# Fitting a nanobody to a helix-and-loop site on a DUF4258 protein

A binder at this site had to cover greasy side chains while accommodating the polar and charged groups mixed in among them. The target was a DUF4258 domain-containing protein from Methanomicrobia, and the binder was a 112-residue nanobody. All structures and outcomes here came from computational prediction, and none from an assay.

Target sequence: MSNKIKVIITRHAVERLFERRPTWYRKISGEIVANIIVNVIRSGKCLERKKRRGDDEEVSMRFSTSKYTICCTKVNDDTLIVTTIMNTKGMTEEYKMAIKLYSIESPYRGVTFIVSNPAKEIERWMREWAQRDMEKQAVLER

Starting nanobody: EVQLVESGGGLVQAGGSLRLSCVASGITVSTSLLAWYRQPPGNERDWVATIFNGVTEYADSVKGRFTVSRDNAKNTLYLQMNSLEPEDTATYYCWDFDDEIWGQGTLVTVSS

Numbering runs sequentially along each chain and follows no antibody scheme. In the starting model, the binder's CDR2 lay along a target helix bearing E31, I32, N35, I36 and N39. Its CDR3 met the target's W24, the loop residues K27 and K67, and Y68 on a strand.

## The phenylalanines of CDR2 and CDR3

Round 1 made the replacement F52→W in CDR2, where the phenylalanine rested against the target's N35, I36 and N39 and hydrogen-bonded to N35 through its backbone. Predicted affinity turned out far lower. The model could not place the binder with confidence, perhaps because the indole was too wide for this spot on the helix.

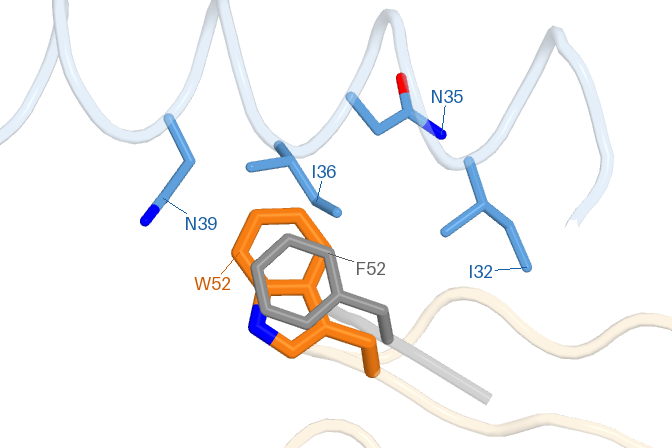
F52→W beside target I32, N35, I36 and N39, with the old side chain gray, the new one orange and the target's residues blue. These views use one predicted model apiece and draw its polar contacts as dashes; the discussion ignores those that don't recur across predictions.

Round 2 tried F97→I in CDR3. The phenylalanine lay against the target's W24 and K27, with a backbone hydrogen bond to W24. With isoleucine there, computed affinity fell steeply, and no reliable complex emerged. A branched side chain probably could not reproduce the flat face that the ring offered to the tryptophan and the lysine's carbon chain.

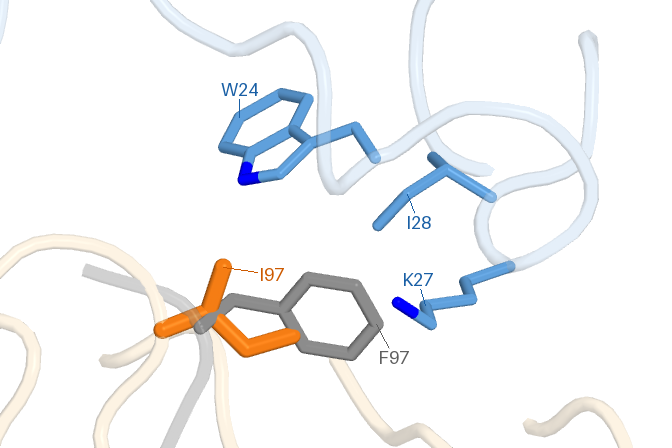
F97→I with target W24, K27 and I28.

Round 3 combined F52→N and F97→V, removing one ring from the target's helix and the other from its W24 and K27. The binder was severely impaired in predicted binding, and its placement was uncertain. Both replacements gave up nonpolar surface, but their effects could not be separated.

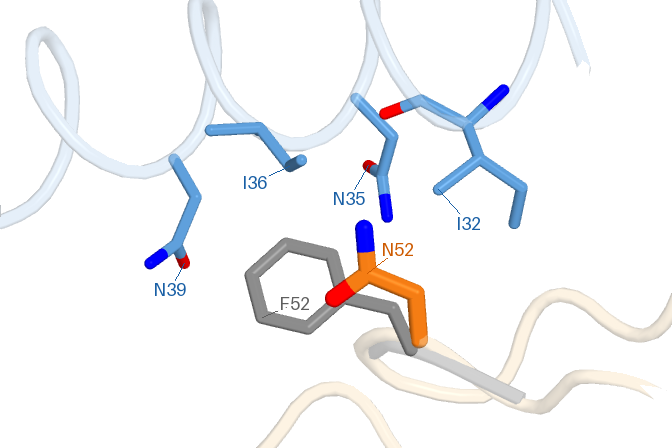
F52→N near target I32, N35, I36 and N39, with the variant laid onto the earlier design's pose.

Round 4 introduced F52→S with W95→Y and E100→D in CDR3. Besides F52's helix contacts, this involved W95, which grazed the target's K27, and E100, which hydrogen-bonded to its T23. Modelled binding strength shrank sharply, leaving no trustworthy arrangement. Serine would leave much of the helix patch uncovered, though the other replacements may have contributed.

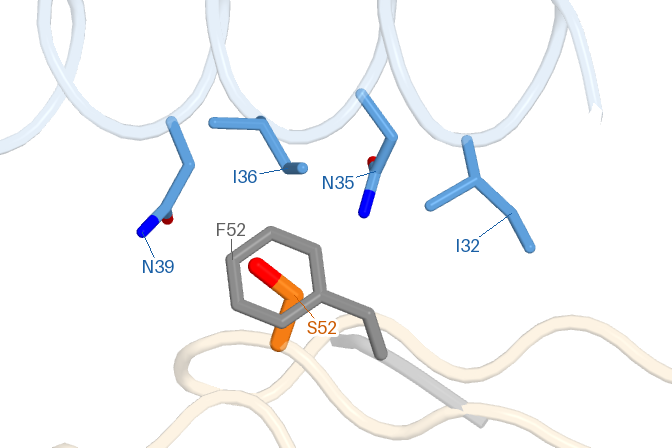
F52→S with target I32, N35, I36 and N39.

## The CDR2 turn against the helix

Round 5 paired N53→G with V55→W. The asparagine had hydrogen-bonded to the target's N39, and the valine had touched its E31, I32 and N35. The pair appeared to improve predicted binding, and this variant became the best design so far. G53 made no steady contact, while W55 covered the same residues as valine. Elsewhere, the binder's L33 reached target I32 and its F97 reached I28, while its Y37 left K27. A larger contact surface or a more pliable turn might have helped, but neither replacement was tested alone.

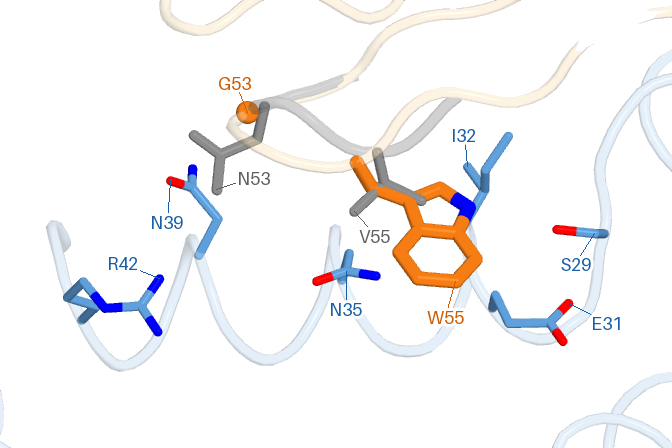
V55→W and N53→G with target S29, E31, I32, N35, N39 and R42.

## The helix face and the basic patch around K67

Round 6 added F52→W, E57→D and D98→Y to that design. F52 still lay on the helix, and E57 hydrogen-bonded to the target's S29 and touched I32, near the like charge of E31. D98 formed salt bridges with target R21 and K67, touched W24 and hydrogen-bonded to Y68. Predicted affinity came out far lower, with no dependable docking. Tryptophan at 52 had already done this alone, so the result said little about the other replacements.

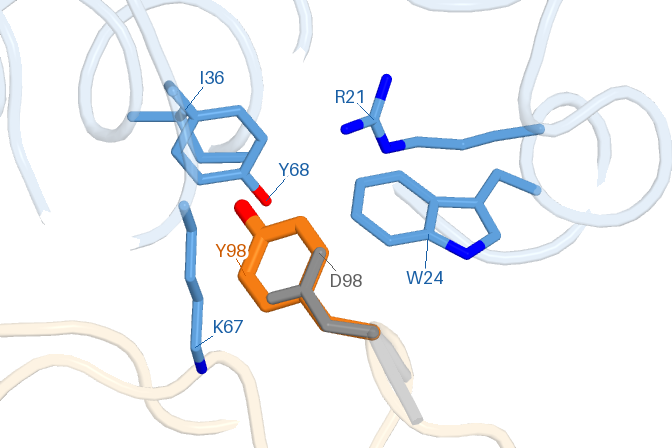
D98→Y near target R21, W24, I36, K67 and Y68, with the variant laid onto the earlier design's pose.

Round 7 brought in L33→D, F52→L and F97→Y. L33, in CDR1, had touched the target's W24 and I32, F52 its helix, and F97 its W24, K27 and I28. Computed affinity dropped a long way, and the model settled on no convincing complex. Burying a carboxylate among nonpolar groups would be costly, but the tyrosine and leucine could not be judged separately.

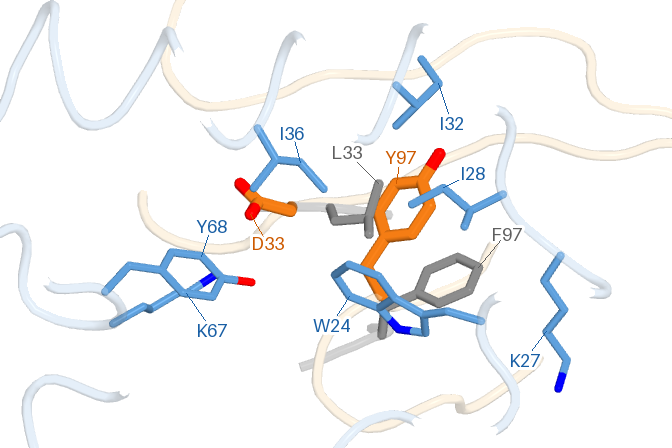
F97→Y and L33→D with target W24, K27, I28, I32, I36, K67 and Y68.

Round 8 joined S32→W in CDR1 to F97→I. The serine had hydrogen-bonded to the target's K67, and the phenylalanine had covered W24, K27 and I28. Relative to the best design so far, predicted binding was badly impaired, and the binder had no well-defined position. Isoleucine at 97 could have sufficed for this, as in round 2.

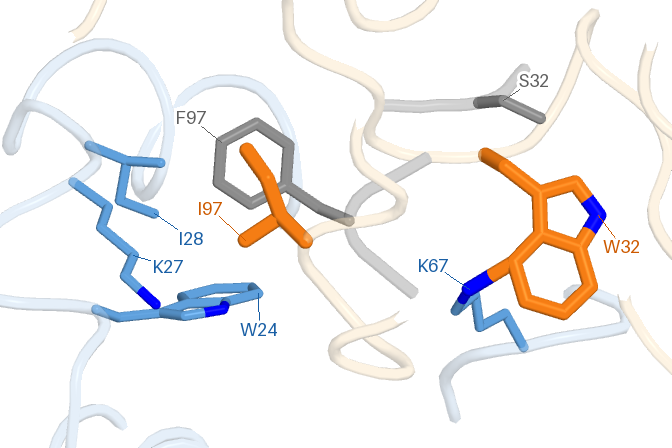
F97→I and S32→W with target W24, K27, I28 and K67.

Round 9 combined F52→L, at the target's N35, I36 and N39, with D98→Y, in place of the acid that paired with R21 and K67. The predicted strength of binding shrank, although a complex was still modelled. L52 kept I36 and N39 but lost N35. Y98 lay against W24, K67 and Y68 and made a backbone hydrogen bond to R21, but the salt bridges were gone, as was the bond from binder S32 to K67. New contacts from the binder's L33, Y37 and W95 evidently did not compensate. Either the lost ring or the lost charge could have been responsible.

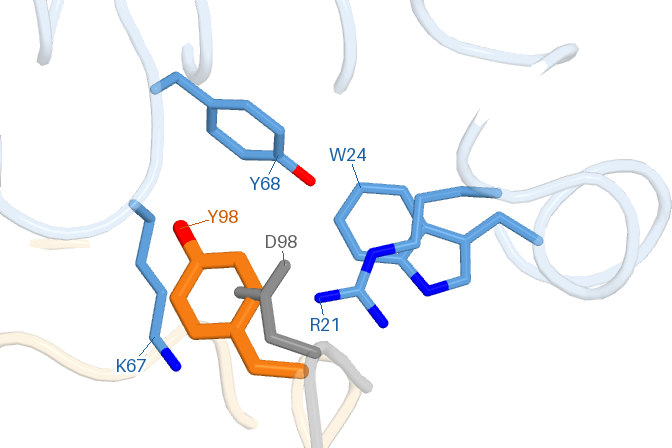
D98→Y with target R21, W24, K67 and Y68.

## CDR3 against W24 and K27

Round 10 tested F97→P alone, again removing the ring from the target's W24, K27 and I28. It appeared to impair predicted binding greatly, and no credible complex formed. Proline offers less surface, lacks a backbone NH and may also have bent the loop.

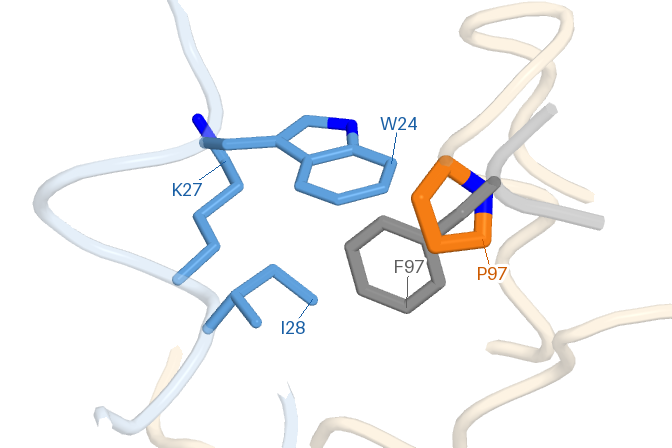
F97→P with target W24, K27 and I28.

Round 11 put F97→L against the same target residues. Predicted affinity turned out far lower, with the docking unresolved. Leucine is greasy and easier on the backbone than proline, so the results together suggested that this position needed the ring's shape and reach as well as its hydrophobicity.

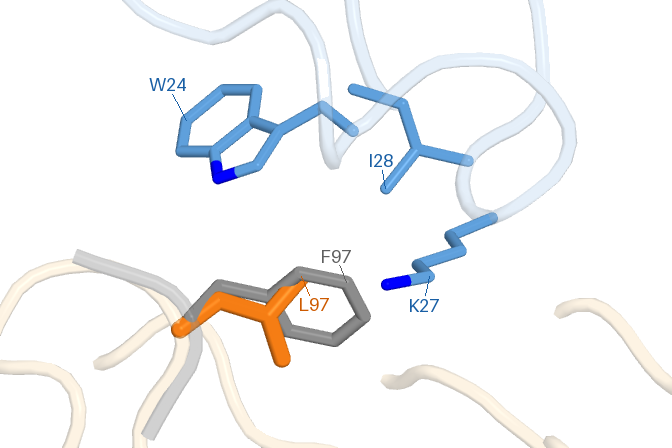
F97→L with target W24, K27 and I28.

## CDR2 from N39 to S29

Round 12 tried F52→Y, adding a hydroxyl to the ring that met the target's N35, I36 and N39. Computed affinity rose, making this the best design so far. Y52 kept those contacts, reached target Y68 and gained a hydrogen bond to N39. Tyrosine probably suited this partly polar patch because it added hydrogen-bonding capacity without tryptophan's width.

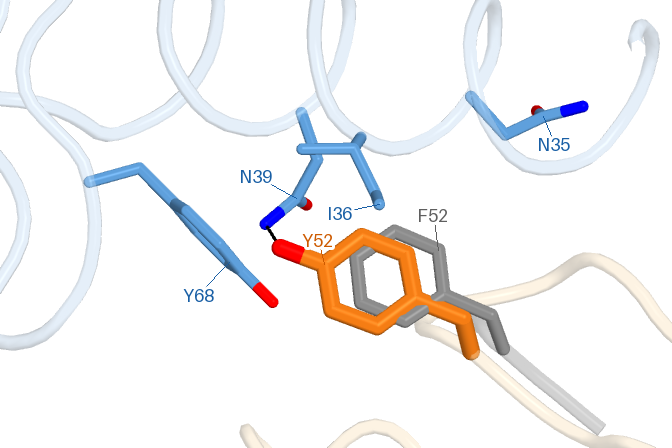
F52→Y with target N35, I36, N39 and Y68.

Round 13 made L33→H and Y52→D, replacing the leucine next to target W24 and I32 and the tyrosine that spanned the helix and Y68. The binder was heavily impaired in modelled binding and could not be positioned reliably. Both replacements set polar groups against nonpolar surface, and either might have been enough.

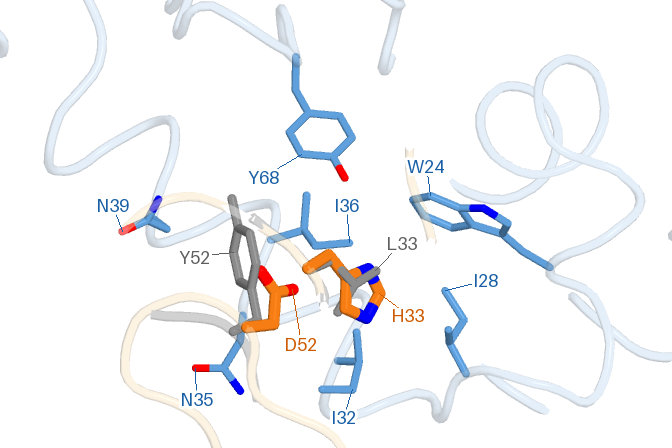
Y52→D and L33→H near target W24, I28, I32, N35, I36, N39 and Y68, with the variant laid onto the earlier design's pose.

Round 14 coupled Y52→N with W55→T, removing that same tyrosine and the indole over the target's E31, I32 and N35. Predicted binding strength fell drastically, and no clear binding mode remained. Small polar side chains presumably covered too little of the helix, though the loss could not be assigned to one position.

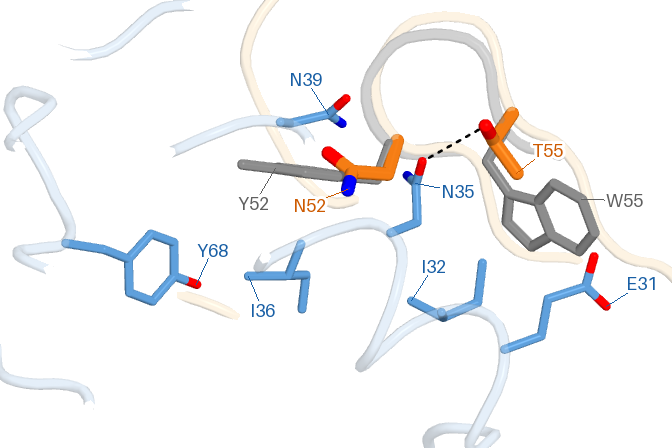
Y52→N and W55→T with target E31, I32, N35, I36, N39 and Y68.

Round 15 introduced T28→D in CDR1 with G53→L and W55→V. Neither T28 nor G53 had a steady target contact, while W55 lay over E31, I32 and N35. The set appeared to improve predicted binding and was carried forward. L53 now leaned on target N39, V55 touched E31 and I32, and D28 made no lasting contact. The binder's W47 and T50 engaged K27, and Y52 shifted its packing from N39 toward I32, while L33 lost I32 and E57 lost its bond to S29. Leucine's added contact may have helped, though no replacement was isolated. Tryptophan at 55 was evidently dispensable here.

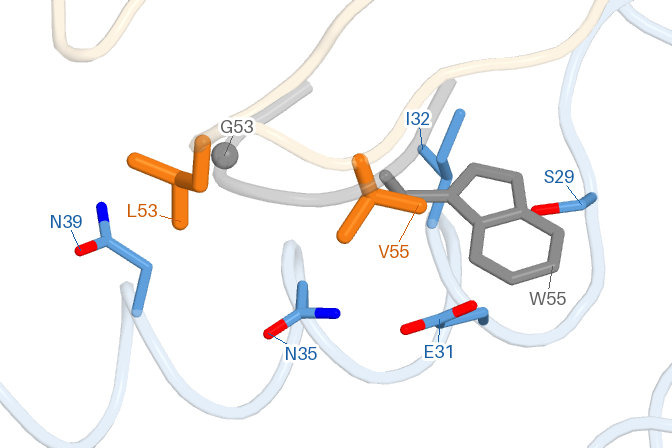
W55→V and G53→L with target S29, E31, I32, N35 and N39, with the old binder laid onto the new pose.

## The binder's side chains facing S29 and K67

Round 16 paired E57→Q with D98→E. By then E57 only brushed the target's S29 and I32, while D98 touched K67 and Y68 and hydrogen-bonded to Y68. Predicted affinity came out higher, and both replacements were kept. Q57 settled against I28 and S29 and hydrogen-bonded to the S29 backbone. E98 retained the aspartate's contacts and reached W24. The neutral amide may have eased repulsion from target E31, and the longer acid may have fitted better, but their shares remained unknown.

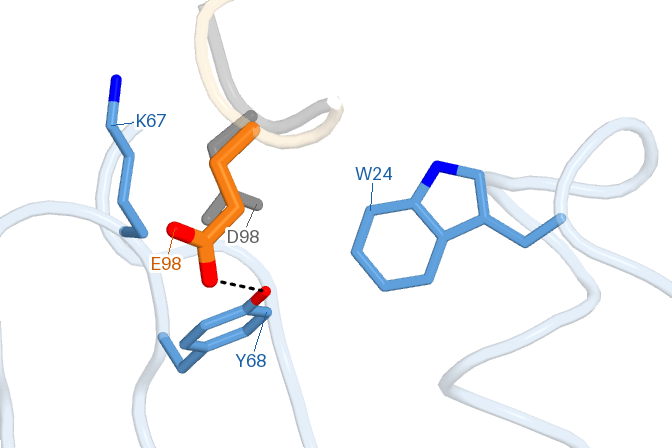
D98→E with target W24, K67 and Y68.

## The whole interface

The round 16 design was the best overall, with a confidently modelled interface and far better predicted binding than the start. It carried T28→D, F52→Y, N53→L, E57→Q and D98→E, with position 55 back at valine.

Final nanobody: EVQLVESGGGLVQAGGSLRLSCVASGIDVSTSLLAWYRQPPGNERDWVATIYLGVTQYADSVKGRFTVSRDNAKNTLYLQMNSLEPEDTATYYCWDFEDEIWGQGTLVTVSS

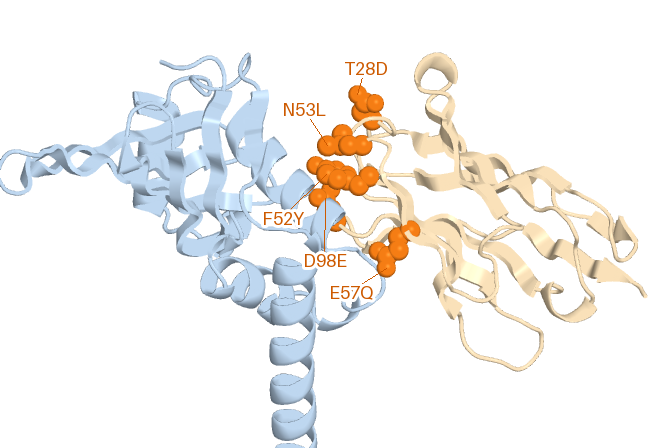
The final complex, with the target pale blue, the binder pale orange and the side chains that differ from the start as orange spheres.

The predictions favored an interface built on the rings at binder positions 52 and 97. Tyrosine did best at 52, covering the target's I32, N35 and I36 and hydrogen-bonding to N39. Phenylalanine was favored at 97, against W24 and K27. Tryptophan at 52 and isoleucine, leucine or proline at 97 were the clearest things to avoid, since each alone sharply lowered predicted binding.

The remaining preferences rested on combined replacements and were less certain. The models favored nonpolar side chains at binder positions 33, 53 and 55, and a neutral hydrogen-bonding one at 57, facing the target's S29 backbone. They also favored keeping acids near target K67, where the binder's E98 bonded to Y68 and its D99 supplied the final salt bridge. Every variant with a small polar residue at 52, or aspartate or histidine at 33, fared far worse in the predictions.